# Nanobody substitutions against a polyketide cyclase

The target was a polyketide cyclase from Mycobacterium aquaticum.

Target sequence: MAKARRSFEGSTRSSASAPQVWDVWTDPPRWPGGIIESASIDREFGVGARITVKGKGGPATASTVTQVESPRLWTGTSSFPGLSMRFEHQIDSVPDGTILTERVIMAGPLAGLAAMFIGPRLATAFVSSTARIAEIAERH

Starting nanobody, numbered sequentially along its chain: QVQLQESGGGLVQPGGSLRLSCAASGTGSRLLAMGWYRQAPGKERELVASIFLNVFKNYAESVEGRFTISRDNVKNTLYLQMNSLKPEDTAMYYCRDGVSNSWGQGTQVTVSS

This is the structural model for those sequences.
């Protein structure tokens, strides 16, 4: 019996502090670089704001900010027919910096197919995107 | 059930182009998770390109940059545009609906001078 819920994640270790990472990770216009071509937000960062990101070689995708727990976690959610995707942006403080984790949780009848079609590429992309955020945060 | 019919195969010289079509019919067909596969003689069938939810496209490394998968919602048809064809692209090409796990009968592509 196939599971209806799947998750994928990627992480980067950074010397930046949690507030430094938070300031960058909640400011999409600063993200472009590496695998991110463009990123925008339709209002001030907070629950209900819509973030649109376009990666190289892929379509622009939008998510809505649904949970904010500064400076340690925020989530965005995207919905498709038969599939919901919750993107978690987690910052853990450690003795000499932080660990940034980006995670997607896929749910719904098409979650198994979504995991097969896009999951592994997302996990690789999350390592690159968290590295990009860390890089920006470390310059402040 | 979903029925799939491929067309557009043929004989072409190296460097040429072909456009494969996959017409879908039957109840419940929404083409949400579609793919093109190919099988050369003596080899296993391999994924060439896929499209999920009409937005997420994936390609085999050997065809990336040369092949483009697309979908026409009005005609309920999946396409594979194949450019810069090489002899190693020679194979029987199949369309698959991943939701229903249905396959077409295939269309032959032969790249030879």
């Amino acid at each position: 019996m196939a599971k209806a819920r799947r998750s994928f994640e990627g992480s980067t270790r950074s010397s930046a502090s949690a507030p430094q990472v938070w300031d960058v990770w909640t400011d999409p216009p600063r993200w472009p670089g590496g695998i991110i071509e463009s990123a925008s937000i339709d209002r001030e960062f907070g629950v209900g704001a819509r973030i649109t990101v376009k990666g190289k070689g892929g379509p622009a995708t939008a998510s809505t900010v649904t949970q904010v727990e500064s400076p340690r976690l925020w989530t965005g959610t995207s919905s498709f027919p038969g599939l919901s995707m919750r993107f978690e942006h987690q910052i853990d403080s450690v003795p000499d910096g932080t660990i940034l984790t980006e995670r997607v949780i896929m749910a719904g009848p098409l979650a198994g197919l979504a995991a097969m079609f896009i999951g592994p590429r997302l996990a690789t992309a999350f390592v690159s995107s968290t590295a990009r955020i860390a890089e920006i945060a470390e310059r402040h | 059930q979903v029925q799939l019919q491929e067309s557009g195969g043929g004989l072409v010289q190296p460097g040429g182009s072909l456009r494969l079509s996959c017409a879908a019919s039957g109840t419940g067909s929404r083409l949400l998770a579609m793919g093109w596969y190919r099988q050369a003689p003596g080899k296993e069938r391999e994924l060439v390109a896929s499209i999920f939810l009409n937005v997420f496209k994936n390609y085999a490394e050997s065809v990336e940059g040369r092949f483009t998968i697309s979908r026409d919602n009005v005609k309920n048809t999946l396409y594979l545009q194949m450019n810069s064809l090489k002899p190693e692209d020679t194979a029987m090409y199949y369309c698959r609906d991943g939701v229903s796990n249905s396959w077409g009968q295939g269309t032959q592509v032969t790249v030879s001078s």

All binding outcomes were computed from predicted structures, and nothing was measured.

## Candidate 1

Changing binder Ile51 to Leu in CDR2 came out ahead of the starting design in the prediction. Neither side chain touched the target consistently, so the contacts did not explain the gain. This candidate became the template for subsequent substitutions.

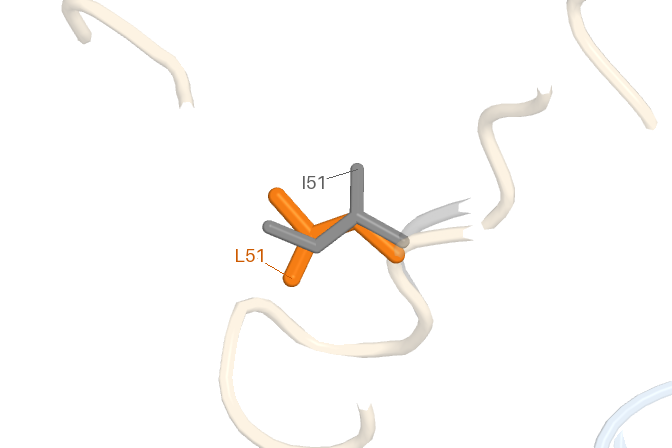
Ile51 to Leu, with the old side chain gray and the new one orange; target residues, blue elsewhere, were too distant to draw. In every panel, a dashed line is a polar contact in that particular model; the text counts only contacts that most of the models share.

## Candidate 2

Binder Phe52 to Arg, also in CDR2, came out far behind the template. The ring had rested against target Leu83 and the helix residues Leu113, Ala114 and Phe117, whereas arginine gave no reliable pose. A charge was probably ill suited to this nonpolar patch.

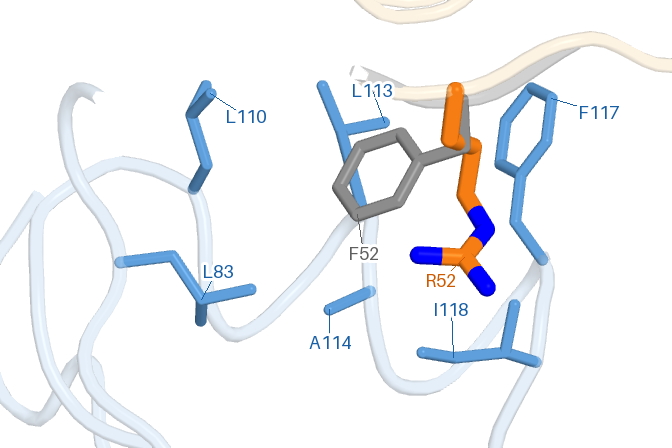
Phe52 to Arg, overlaid on the template pose near target Leu83, Leu113, Ala114 and Phe117.

## Candidate 3

The prediction for binder Tyr59 to Phe came out about level, and tyrosine was retained. This CDR2 residue had only grazed target Arg121, and losing that contact apparently cost little.

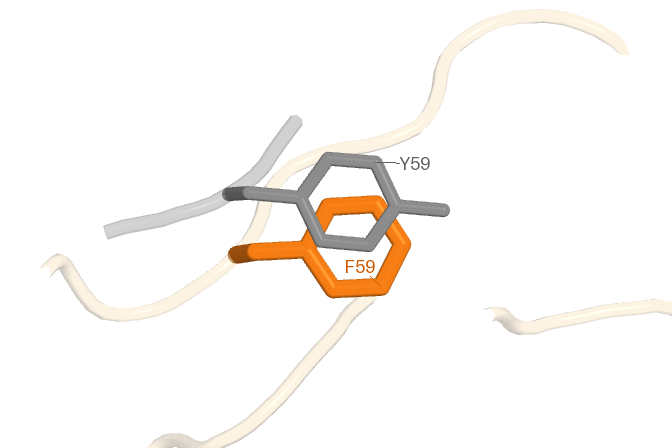
Tyr59 to Phe, with no target residue near enough to draw.

## Candidate 4

Together, binder Ala33 to Leu, Met34 to Gln and Phe52 to Tyr came out far behind. All three original residues had met target Phe117, Met34 only lightly, and the candidate could not be placed confidently. Crowding around that ring was a possible cause.

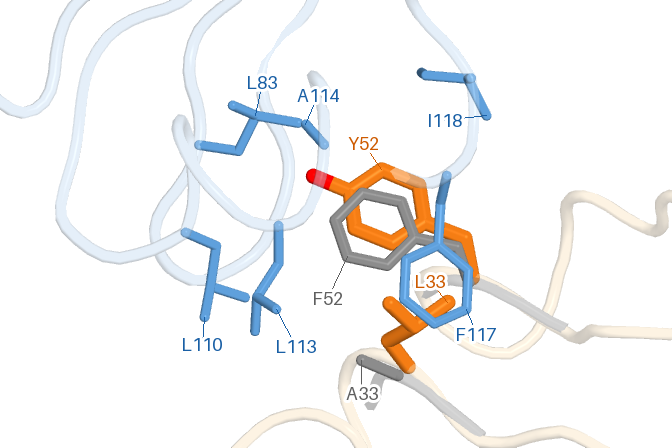
Phe52 to Tyr and Ala33 to Leu, overlaid on the template pose near target Leu113 and Phe117.

## Candidate 5

A binder combining Leu32 to Gln, Phe52 to Gly and Asn58 to Phe fell far behind in the prediction, with no dependable pose. In the template, Leu32 had lain against target Leu110, and Asn58 had hydrogen-bonded to target Arg121. Losing either interaction, or the Phe52 ring, could have contributed.

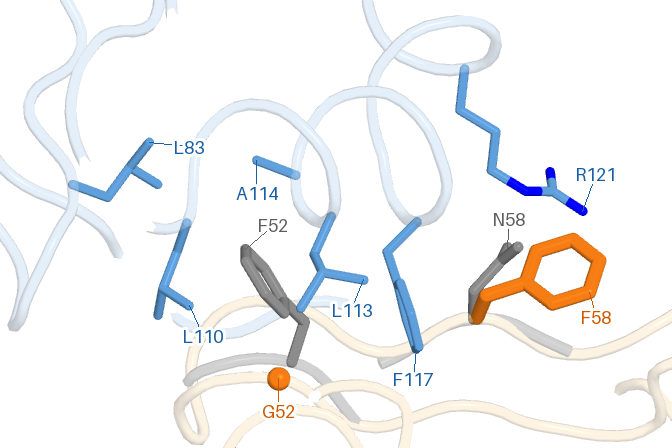
Phe52 to Gly and Asn58 to Phe, overlaid on the template pose near target Phe117 and Arg121.

## Candidate 6

Binder Phe52 to Asp, Val55 to Ile and Val99 to Arg came out far behind, leaving the pose uncertain. Val55 had brushed target Pro59 and Phe80, while Val99 had brushed target Leu110 and Leu113. Two new charges beside nonpolar surface were plausible culprits, though neither was isolated.

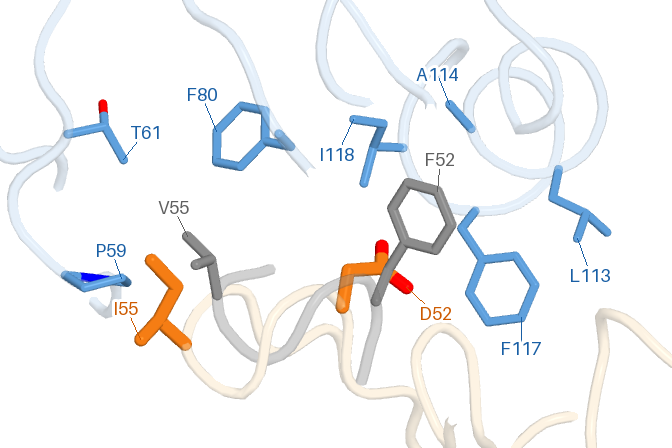
Phe52 to Asp and Val55 to Ile, overlaid on the template pose near target Pro59, Phe80 and Phe117.

## Candidate 7

With Phe52 to Leu, Leu53 to Ile and Val55 to Asp, the binder came out far behind and lacked a credible pose. Leu53 had packed against the target strand residues Phe80 and Leu83. Positions 52 and 53 stayed hydrophobic, suggesting that altered shape or the charge at 55 mattered.

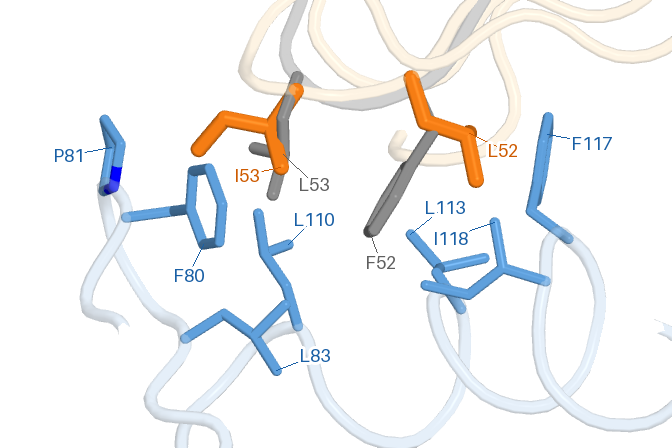
Phe52 to Leu and Leu53 to Ile, overlaid on the template pose near target Phe80, Leu83 and Phe117.

## Candidate 8

Shortening binder Leu32 to Ala in CDR1 came out behind in the prediction. Leucine had packed against the target loop residue Leu110, which alanine scarcely reached. The longer side chain probably buried useful nonpolar surface.

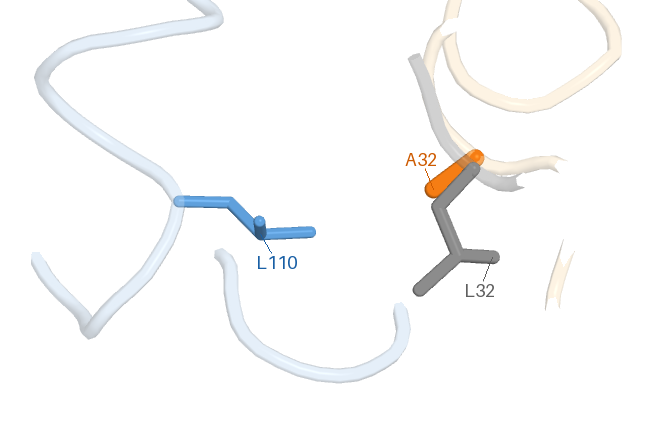
Leu32 to Ala beside target Leu110.

## Candidate 9

The combination of binder Met34 to Ile, Ser50 to Trp and Phe52 to Val came out far behind. Each original residue had touched target Phe117, and no trustworthy pose remained. Added bulk at 50 may have crowded that ring, or valine may have left a gap at 52.

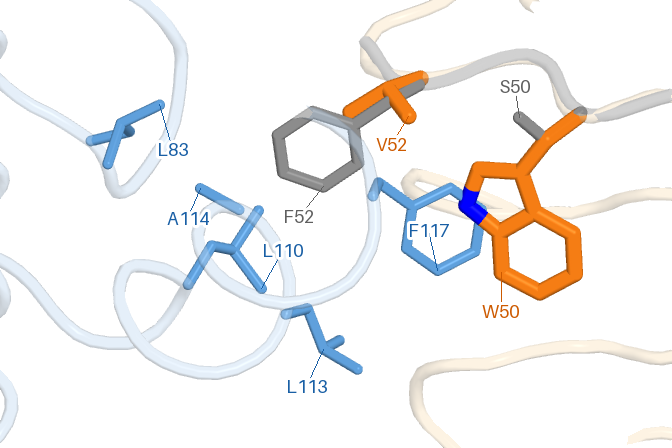
Phe52 to Val and Ser50 to Trp, overlaid on the template pose near target Leu113 and Phe117.

## Candidate 10

Binder Ala33 to Ser, Leu53 to Phe and Gly98 to Ser finished far behind the template. Ala33 had contacted target Phe117, Leu53 had covered target Phe80 and Leu83, and Gly98 had skimmed target Leu113. The pose became unreliable even with binder Phe52 intact, suggesting that the surrounding fit also mattered.

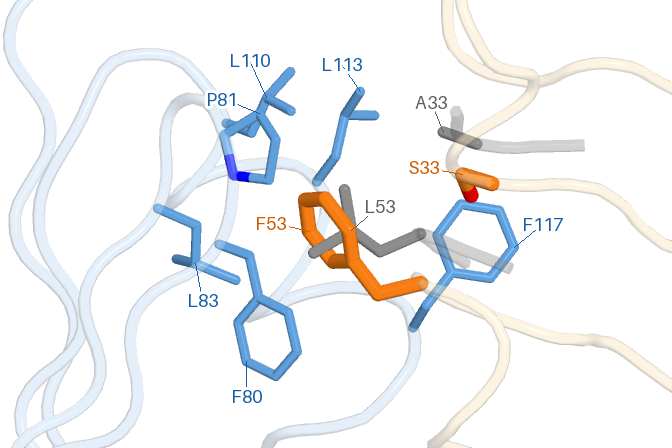
Leu53 to Phe and Ala33 to Ser near target Phe80, Leu83 and Phe117.

## Candidate 11

Changing Ser50 to Arg, Phe52 to Trp and Val55 to Asp put the binder far behind in the prediction. Packing by positions 50 and 52 against target Phe117 gave way to an uncertain pose. The effect of the larger ring could not be separated from that of the two charges.

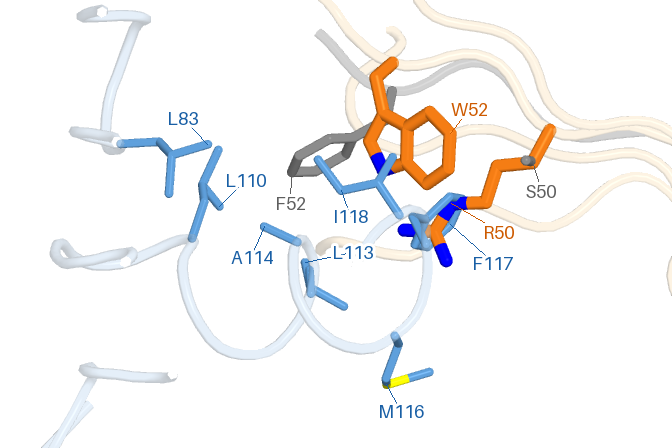
Phe52 to Trp and Ser50 to Arg, overlaid on the template pose near target Leu113, Met116 and Phe117.

## Candidate 12

On its own, binder Ala33 to Leu came out far behind, without a convincing pose. This CDR1 alanine had sat against target Phe117, probably with little room to spare. The substitution could therefore have accounted for candidate 4, leaving the effect of tyrosine at 52 unresolved.

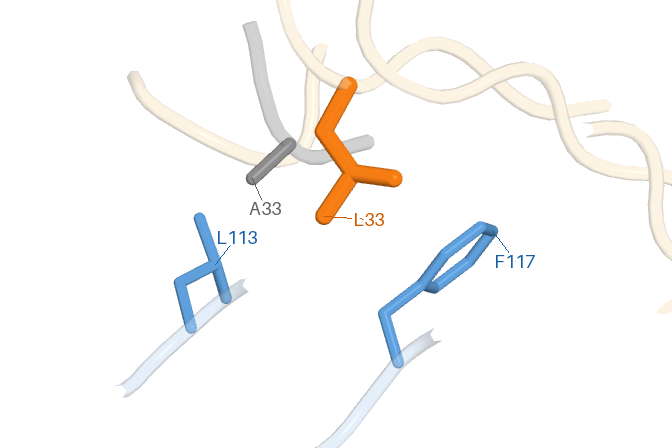
Ala33 to Leu beside target Leu113 and Phe117.

## Candidate 13

Binder Ser50 to Thr, Val55 to Tyr and Phe56 to Tyr came out behind, and the placement was uncertain. Phe56 had rested against target Phe80 and Ile118. A hydroxyl there, or extra bulk at 55, may have disturbed this nonpolar packing.

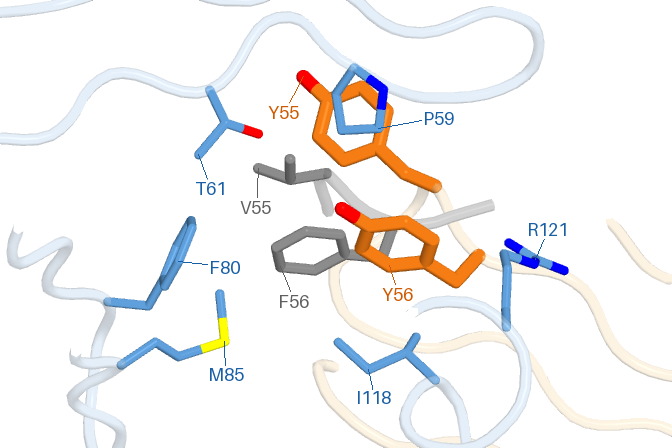
Phe56 to Tyr and Val55 to Tyr near target Pro59, Phe80 and Ile118.

## Candidate 14

Binder Ser50 to Thr, Asn54 to Gly and Val55 to Ile came out ahead in the prediction. Threonine preserved the contact with target Phe117, and position 54 made no lasting contact before or after. Isoleucine packed against target Pro59 and Phe80, which valine had only brushed. Its extra carbon offered a plausible explanation, but no substitution was isolated. All three entered the template.

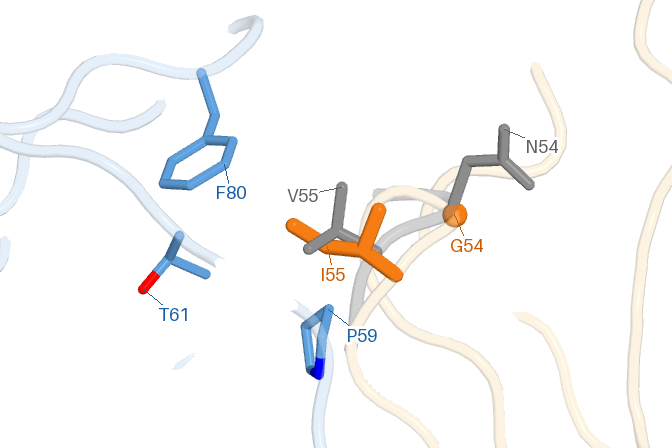
Val55 to Ile and Asn54 to Gly near target Pro59, Thr61 and Phe80.

## Candidate 15

In CDR3, binder Asn101 to Asp came out roughly even with the new template and was not kept. Neither residue engaged the target steadily, consistent with a charge being tolerated outside the interface.

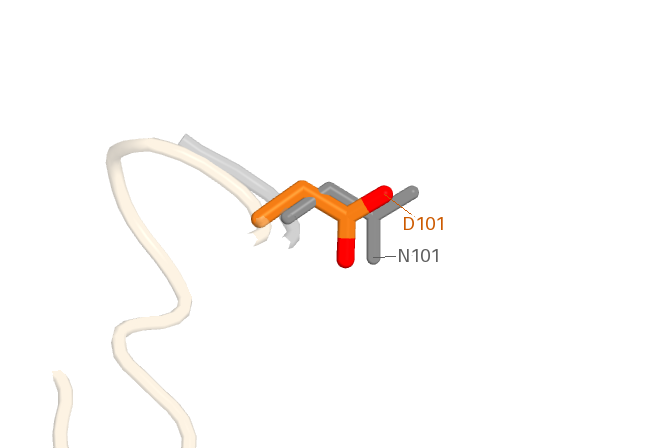
Asn101 to Asp, with no target residue near enough to draw.

## Candidate 16

The binder carrying Ala33 to Lys, Leu53 to Val and Phe56 to Ile came out far behind, with no reliable placement. Lysine put a long, charged chain where alanine had met target Phe117. The smaller residues at 53 and 56 may also have lost packing against target Phe80 and, for 56, target Pro59, Thr61 and Ile118.

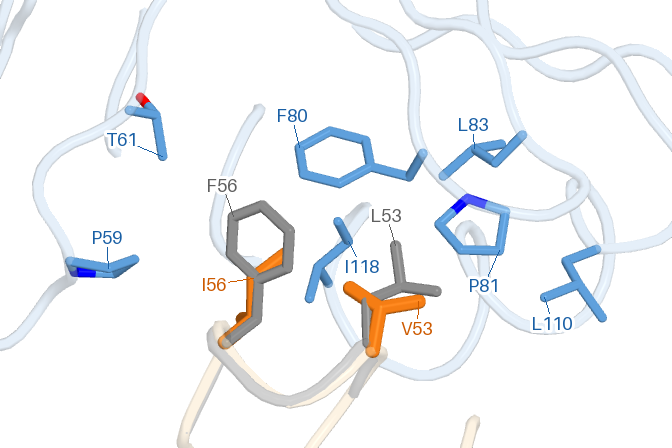
Phe56 to Ile and Leu53 to Val, overlaid on the template pose near target Pro59, Phe80 and Ile118.

## Candidate 17

Binder Gly98 to His in CDR3 came out ahead and was kept. Glycine had barely reached target Leu113, whereas histidine lay against both Leu113 and Phe117. Binder Leu32 also gained contact with target Pro81, and binder Phe52 with target Leu110. The new ring probably filled space beside the helix and helped neighbouring residues settle.

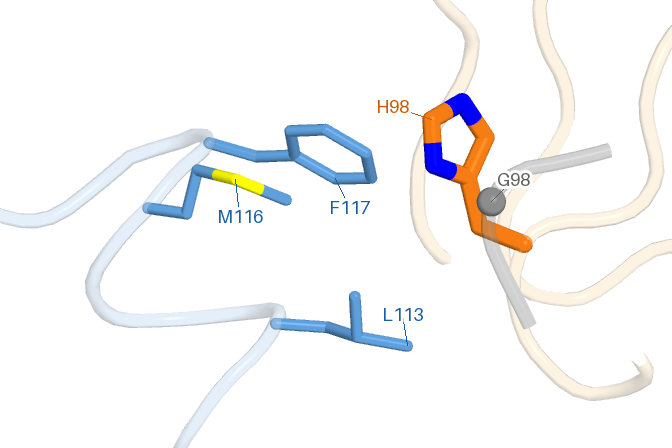
Gly98 to His beside target Leu113, Met116 and Phe117.

## Final design and target preferences

Candidate 17 was the best overall, carrying Ser50 to Thr, Ile51 to Leu, Asn54 to Gly, Val55 to Ile and Gly98 to His. It came out far ahead of the starting design in the prediction, with moderate confidence in its modelled interface.

Final sequence: QVQLQESGGGLVQPGGSLRLSCAASGTGSRLLAMGWYRQAPGKERELVATLFLGIFKNYAESVEGRFTISRDNVKNTLYLQMNSLKPEDTAMYYCRDHVSNSWGQGTQVTVSS

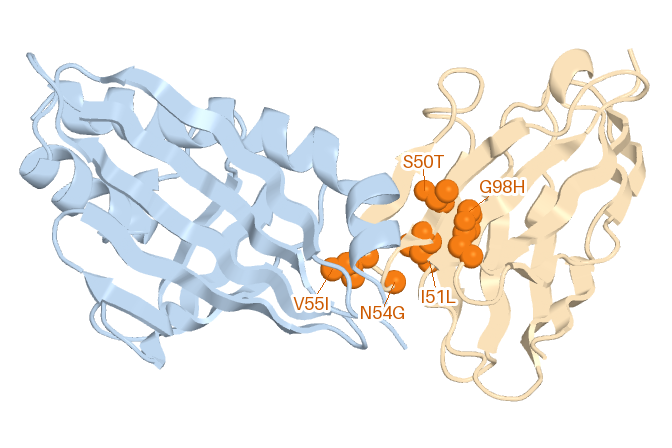
The final complex, with the target pale blue, the binder pale orange and the substituted side chains as orange spheres.

The predictions favored closely fitted, largely nonpolar packing against the target helix bearing Leu113, Phe117 and Ile118, and against target Phe80 and Leu83. Binder Phe52 lay at the centre, supported by a small alanine at 33, a leucine at 32 long enough to reach target Leu110, and a histidine ring at 98. Hydrophobic Leu53, Ile55 and Phe56 on the binder covered target Phe80, while binder Asn58 hydrogen-bonded to target Arg121 and the backbone of target Phe117. Preferences at those last four binder positions were less certain, because they were changed only in combinations.

The predictions most directly disfavored arginine at binder position 52, enlarging Ala33 to leucine and shortening Leu32 to alanine. Every combination that replaced Phe52 or introduced a charged side chain beside the nonpolar patch also came out far behind.